# A minibinder against a pentacotripeptide-repeat protein

Target sequence: MITQGFVQPNHFTFSSAFKACGNLSDPRGGKQVLGHAFKRGLASNSSVANYVISMFVKSDKMEDARRAFESLSEKNLVSYNTFLDGTCRNLVFEEAFEIFREISERGLGVSAHTFASFLTGVASI

Starting binder sequence: SKIEKLLERFLKIILRMAPHVELDPETKKKIKKEVQKMLKNGPLTKEGFKKLVSKIRKIVEEDEGQ

The two are predicted to dock like this:
């Protein structure tokens, strides 16, 4: 969505940028974009934050993904599934079990994609 | 054994996770049945476990509309 008269970055702009950084495995570019989102007060937007988590997961930066996940004030279904998928793909199963337990306790669901990642991960051991 | 305990733990987690997965109820029943079958009858081996996981993945893929 483009603002009339003066183009300003919005949450969609930052989400798209993080998606691109993840697809390019460019976490350094992603950190620069995150700095800009923070300065504009858009880093706390749940959609933007979930793309940050996804970007770091796709870039094999699990420490950064965990920090982004833990810094969220309000985690939702997408936040939990994105991070859980990351733990499964990176074979961090003790953390995956803890995240699943939180999902269960909160009455949230597990996406079929995340479940498939878990299955692939446990079968690789 | 160590490997048998690990595989049993994974099967129990799959069993607990499956009801919470966004899948058709009939698909969840199929997954539950296959996991319970291995927990009861075995074999708790890497080969047996890999075959089960492959079967469950196919069941999941069929539900997702492929």
């Amino acid at each position: 969505m483009i603002t009339q008269g003066f183009v300003q970055p919005n949450h969609f702009t930052f989400s798209s940028a993080f998606k691109a950084c993840g697809n390019l495995s460019d976490p350094r570019g992603g950190k620069q974009v995150l700095g800009h989102a923070f300065k504009r007060g858009l880093a706390s937007n749940s959609s933007v934050a979930n793309y940050v988590i996804s970007m770091f997961v796709k870039s094999d930066k699990m420490e950064d993904a965990r920090r982004a996940f833990e810094s969220l004030s309000e985690k939702n279904l997408v936040s939990y599934n994105t991070f859980l998928d990351g733990t499964c793909r990176n074979l961090v199963f003790e953390e995956a079990f803890e995240i699943f337990r939180e999902i269960s306790e909160r009455g949230l669901g597990v996406s079929a994609h995340t479940f498939a990642s878990f299955l692939t991960g446990v079968a690789s051991i | 054994s160590k490997i048998e305990k690990l595989l049993e733990r994974f099967l129990k987690i799959i069993l607990r996770m499956a009801p919470h997965v966004e899948l058709d109820p009939e698909t969840k029943k199929k997954i539950k049945k296959e996991v319970q079958k291995m927990l009861k009858n075995g074999p708790l081996t890497k080969e047996g476990f890999k075959k089960l996981v492959s079967k469950i993945r196919k069941i999941v893929e069929e539900d997702e509309g492929q």

The target was a Brassicaceae pentacotripeptide-repeat region of PRORP domain-containing protein. Its site comprised helical residues, including F93, E94, F97, F100, F115, F118, L119 and V122, and a loop from L108 to S111. The 66-residue binder met it mainly through helix 1, the following loop and helix 3.

Every structure and binding effect described here was computed, not measured. Each trial altered the running best, initially the starting design. Changed residues are always the binder's, and the partners they touch are the target's.

## Trial 1: I13F + V53I

I13, in helix 1, lay against F97 and F118, while V53, in helix 3, touched L119 and A123. Computed binding went up, and this design became the running best.

Both larger side chains kept their partners, with F13 adding F100 and I53 adding V122. Fuller coverage of the nonpolar surface probably helped, though the credit could not be divided between them.

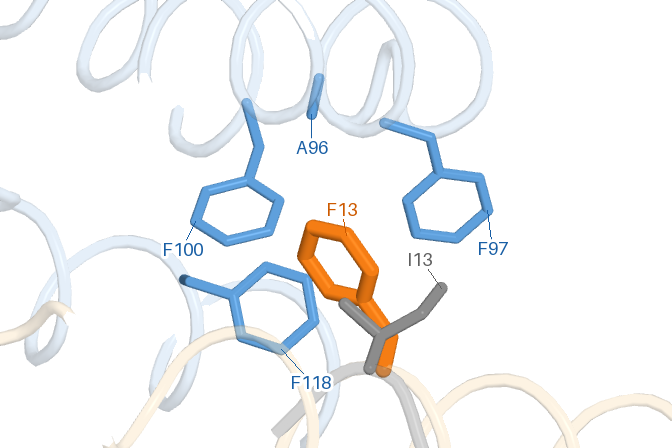
I13F beside target A96, F97, F100 and F118, with the old side chain gray, the new one orange and target residues blue. In every panel, a dashed line is a polar contact in that particular model; the text counts only contacts that most of the models share.

## Trial 2: L6F + M17Y

In helix 1, L6 only grazed I125, whereas M17 rested on F100, V110 and F115. The pair was predicted to weaken binding greatly and was dropped.

F6 reached F93, F97, V122 and I125, but the binder's F10 lost F93 and I125. Y17 retained F100 but left V110 and F115 for S104 and a hydrogen bond to R101. The new rings may have disturbed packing that already fitted well.

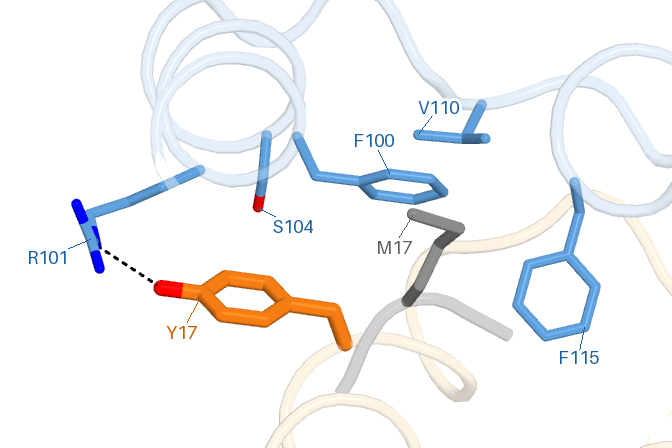
M17Y with target F100, R101, S104, V110 and F115.

## Trial 3: F10T + H20N

F10 covered F93, F97, V122 and I125. H20, later in helix 1, touched F100 and S104 and made a backbone hydrogen bond with V110. Computed binding fell steeply, leaving the running best in place.

T10 reached only V122. N20 kept the backbone bond and hydrogen-bonded to S104, but lost F100. Small polar side chains were probably poor substitutes for rings on this hydrophobic surface.

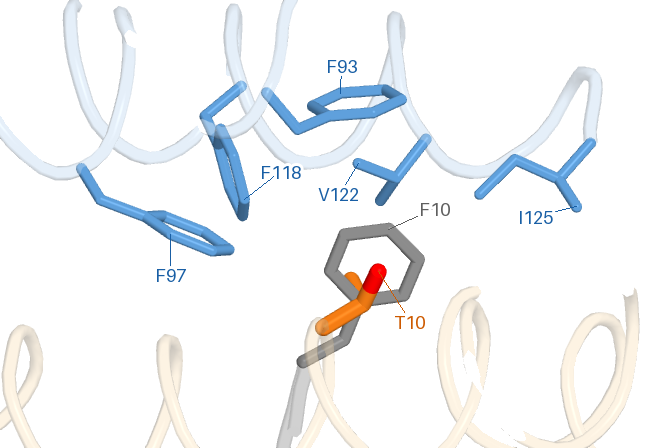
F10T with target F93, F97, F118, V122 and I125.

## Trial 4: F13L + V60L

F13 sat among F97, F100 and F118, and V60, in helix 3, touched F115. The predicted effect was negative, so neither change was kept.

Both leucines retained the old partners, leaving no obvious local explanation. Leucine may have matched the target's rings less well than phenylalanine, or L60 may have shifted helix 3, where the binder's I56 lost F115.

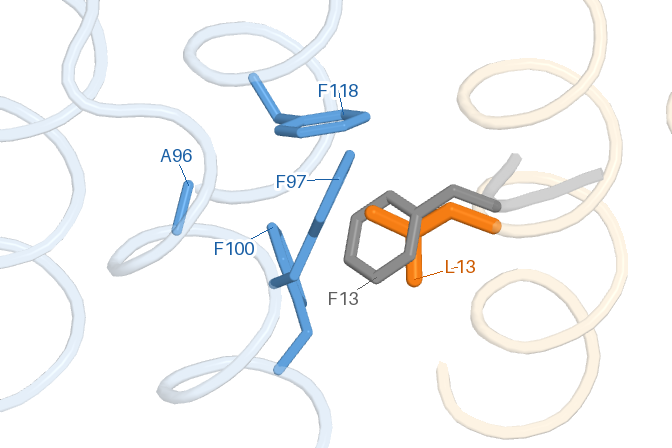
F13L with target A96, F97, F100 and F118.

## Trial 5: K50E + I53S

In helix 3, K50 brushed A123 and I125, while I53 packed against L119, V122 and A123. Computed binding went down, and the pair was discarded.

E50 only skimmed A123, and S53 made glancing contact with L119, T120 and A123. Lost hydrophobic bulk at position 53 seemed the likelier cause, although the charge reversal could have contributed.

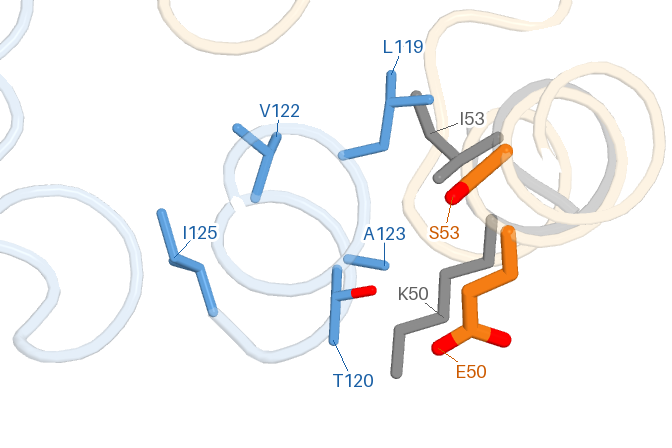
I53S and K50E with target L119, T120, V122, A123 and I125.

## Trial 6: R57Q + E64D

Farther along helix 3, R57 leaned on L119 and E64 on A112. Computed binding stayed about level, and the running best stood.

Q57 still touched L119, while the shorter D64 found no stable partner. Apparently neither the charge at position 57 nor the contact with A112 mattered much.

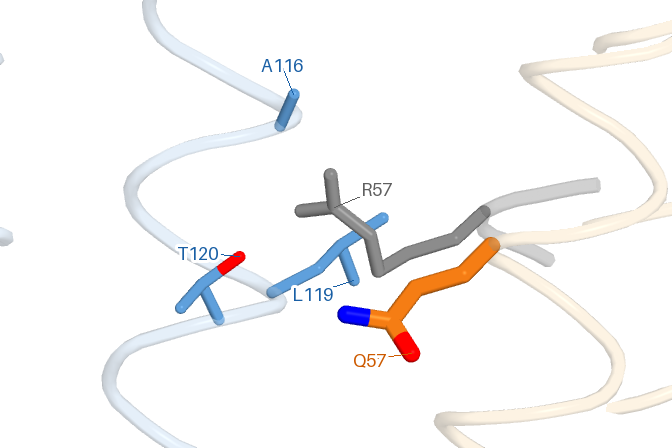
R57Q with target A116, L119 and T120.

## Trial 7: F13N + R57A

F13 contacted F97, F100 and F118, and R57 contacted L119. These changes were predicted to weaken binding severely and were not retained.

N13 held only F97, and A57 scarcely reached L119. The binder's R16 also came near the like charge of target R101. Placing a small amide among aromatic rings was the most plausible cost, though it was not tested alone.

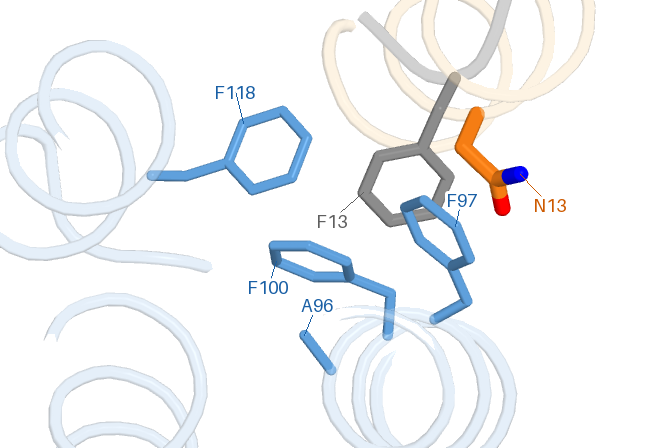
F13N with target A96, F97, F100 and F118.

## Trial 8: R57K + E64M

The contacts of R57 with L119 and E64 with A112 were varied again. The predicted effect was neutral, so the running best remained.

K57 kept L119 and added a hydrogen bond to T120, while M64 kept A112. The extra bond brought no evident benefit, perhaps because water competes well for polar groups at an interface edge.

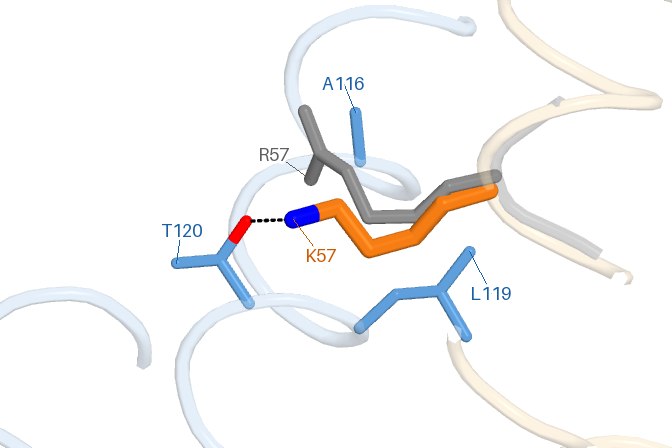
R57K with target A116, L119 and T120.

## Trial 9: E22N + R57M

E22, in the binder's loop, made a backbone hydrogen bond with V110, and R57 rested on L119. Computed binding hardly moved, and neither change was adopted.

N22 preserved the bond, which needs no particular side chain, and M57 preserved the L119 contact. Both charges therefore appeared dispensable.

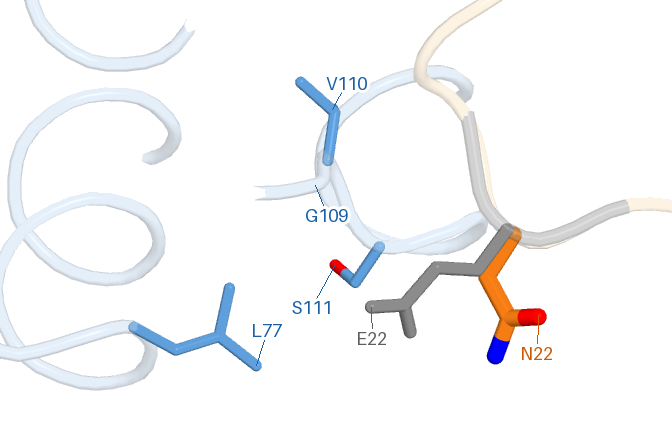
E22N with target L77, G109, V110 and S111.

## Trial 10: R9K + F10Y

R9, in helix 1, formed a salt bridge with E94 and lay on F97. F10 touched F93, F97, V122 and I125. The pair left computed binding essentially unchanged and was set aside.

K9 reproduced arginine's contacts, and Y10 kept all its partners except F93. Unlike threonine, tyrosine preserved the ring, which probably explained why it was tolerated.

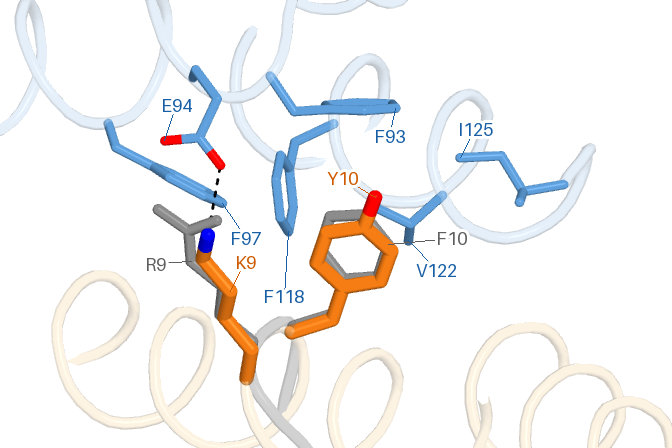
F10Y and R9K with target F93, E94, F97, F118, V122 and I125.

## Trial 11: R9F + R57T

R9 paired with E94 and touched F97, while R57 met L119. No appreciable effect on binding was predicted, and the running best was retained.

F9 stayed on F97 without the salt bridge, and T57 only brushed L119. The bridge may have contributed little, or the ring may have compensated for it.

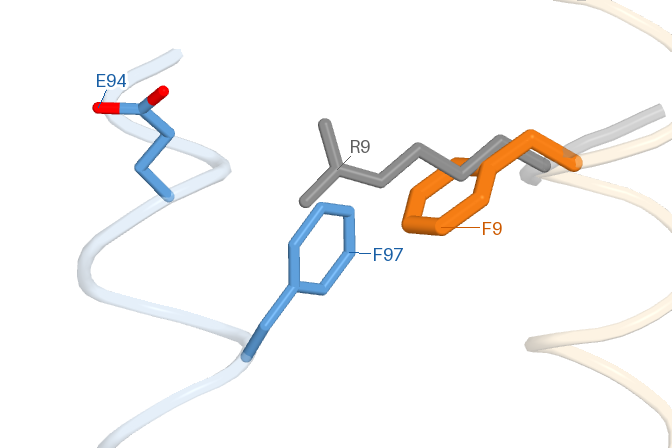
R9F with target E94 and F97.

## Trial 12: R9F + R16E

R9 contacted E94 and F97, whereas R16, also in helix 1, barely reached F100. Computed binding held roughly steady, so the changes were not carried forward.

This time F9 made no lasting contact, while E16 settled against F97. Losing the salt bridge again without a clear penalty suggested that it was not essential.

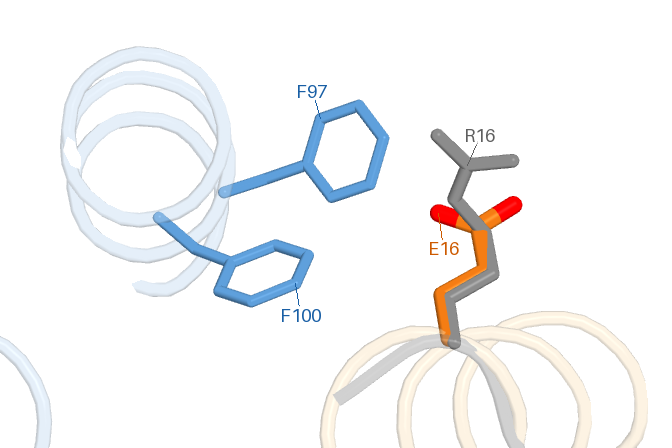
R16E with target F97 and F100.

## Trial 13: E22F + K46R

E22 offered its backbone hydrogen bond to V110, and K46, in helix 3, grazed I125. The predicted effect was positive, making this design the running best.

F22 kept the bond and added packing against L77, G109 and V110. R46 remained as peripheral as lysine had been. The ring's new nonpolar contacts were the likelier source of the gain, although the changes were not separated.

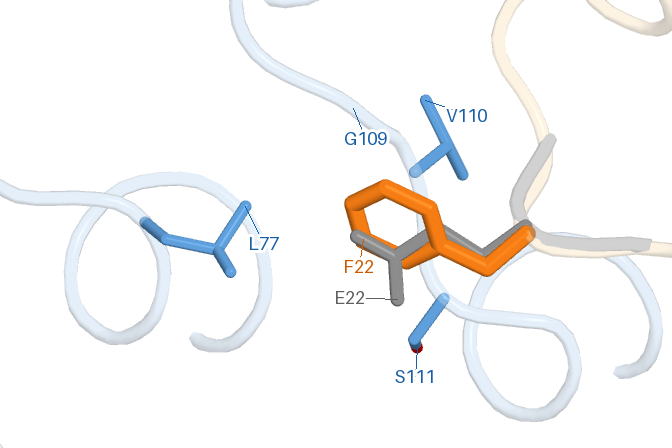
E22F with target L77, G109, V110 and S111.

## Trial 14: M17I + F22Q

M17 now touched F100, V110, F115 and F118, while F22 covered L77, G109 and V110. Computed binding dropped sharply, and both changes were rejected.

I17 reached only F100. Q22 retained its V110 packing and backbone bond but lost L77 and G109. Branched isoleucine probably lacked methionine's reach and flexibility, compounding the loss of the loop's ring.

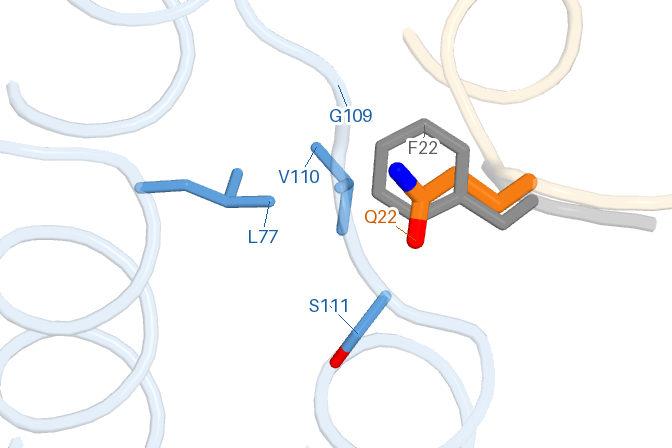
F22Q with target L77, G109, V110 and S111.

## Trial 15: F13M + M17F

F13 and M17 shared F100 and F118, with F13 also touching F97 and M17 also touching V110 and F115. Swapping the side chains was predicted to weaken binding, and the running best stayed.

M13 held only F97, and F17 lost V110. The binder's composition was unchanged, so the placement of the ring and the flexible chain appeared to matter beyond hydrophobicity alone.

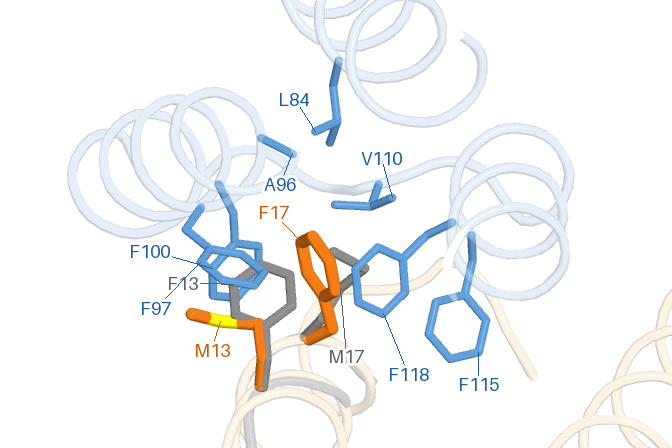
M17F and F13M with target L84, A96, F97, F100, V110, F115 and F118.

## Trial 16: I31R + F49Y

I31, in helix 2, lightly touched F115, and F49, in helix 3, packed against V122. The predicted effect was strongly negative, and the pair was abandoned.

The complex could not be modelled reliably, so contacts offered no explanation. A charge or hydroxyl might have disrupted the binder's own core, but this remained conjecture.

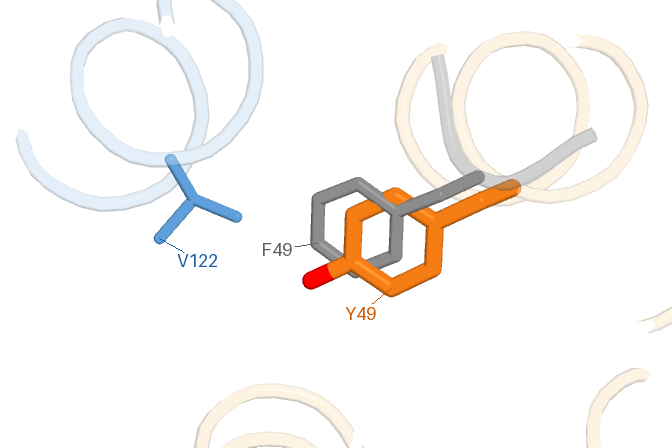
F49Y with target V122.

## The final design

The best design came from trial 13 and carried I13F + E22F + K46R + V53I. It was predicted to bind more strongly than the start, with a confidently modelled interface.

Final binder sequence: SKIEKLLERFLKFILRMAPHVFLDPETKKKIKKEVQKMLKNGPLTREGFKKLISKIRKIVEEDEGQ

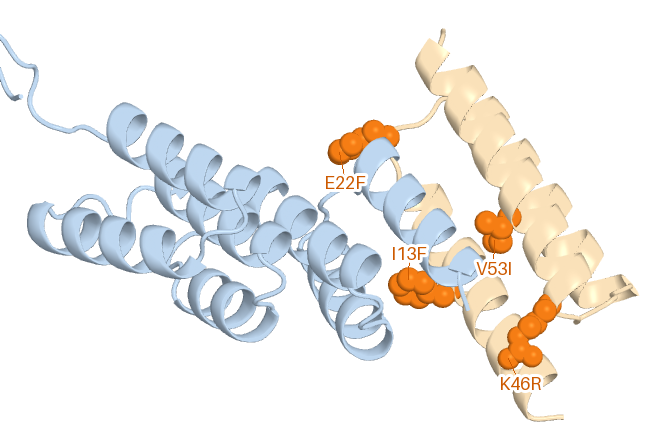
The final complex, with the target pale blue, the binder pale orange and side chains that differ from the start as orange spheres.

## What the target wants from a binder

The predictions favored well-fitted hydrophobic side chains, although paired changes made each individual assignment an inference. Helix 1 did best with an aromatic ring at position 10 against F97, V122 and I125, phenylalanine at 13 among F97, F100 and F118, and flexible methionine at 17 reaching V110 and F115. The binder's I14 and H20 extended this surface.

In the loop, the favored design combined backbone hydrogen bonds from positions 20 and 22 to V110 with a ring at 22 reaching L77. In helix 3, it placed isoleucine at 53 against L119, V122 and A123, supported by the binder's F49, I56 and V60.

Positions 9, 16, 57 and 64 tolerated varied side chains with little predicted effect. The predictions argued against small polar residues at 10, 13 or 53, rings or isoleucine at 17, and the combined addition of polar groups at 31 and 49.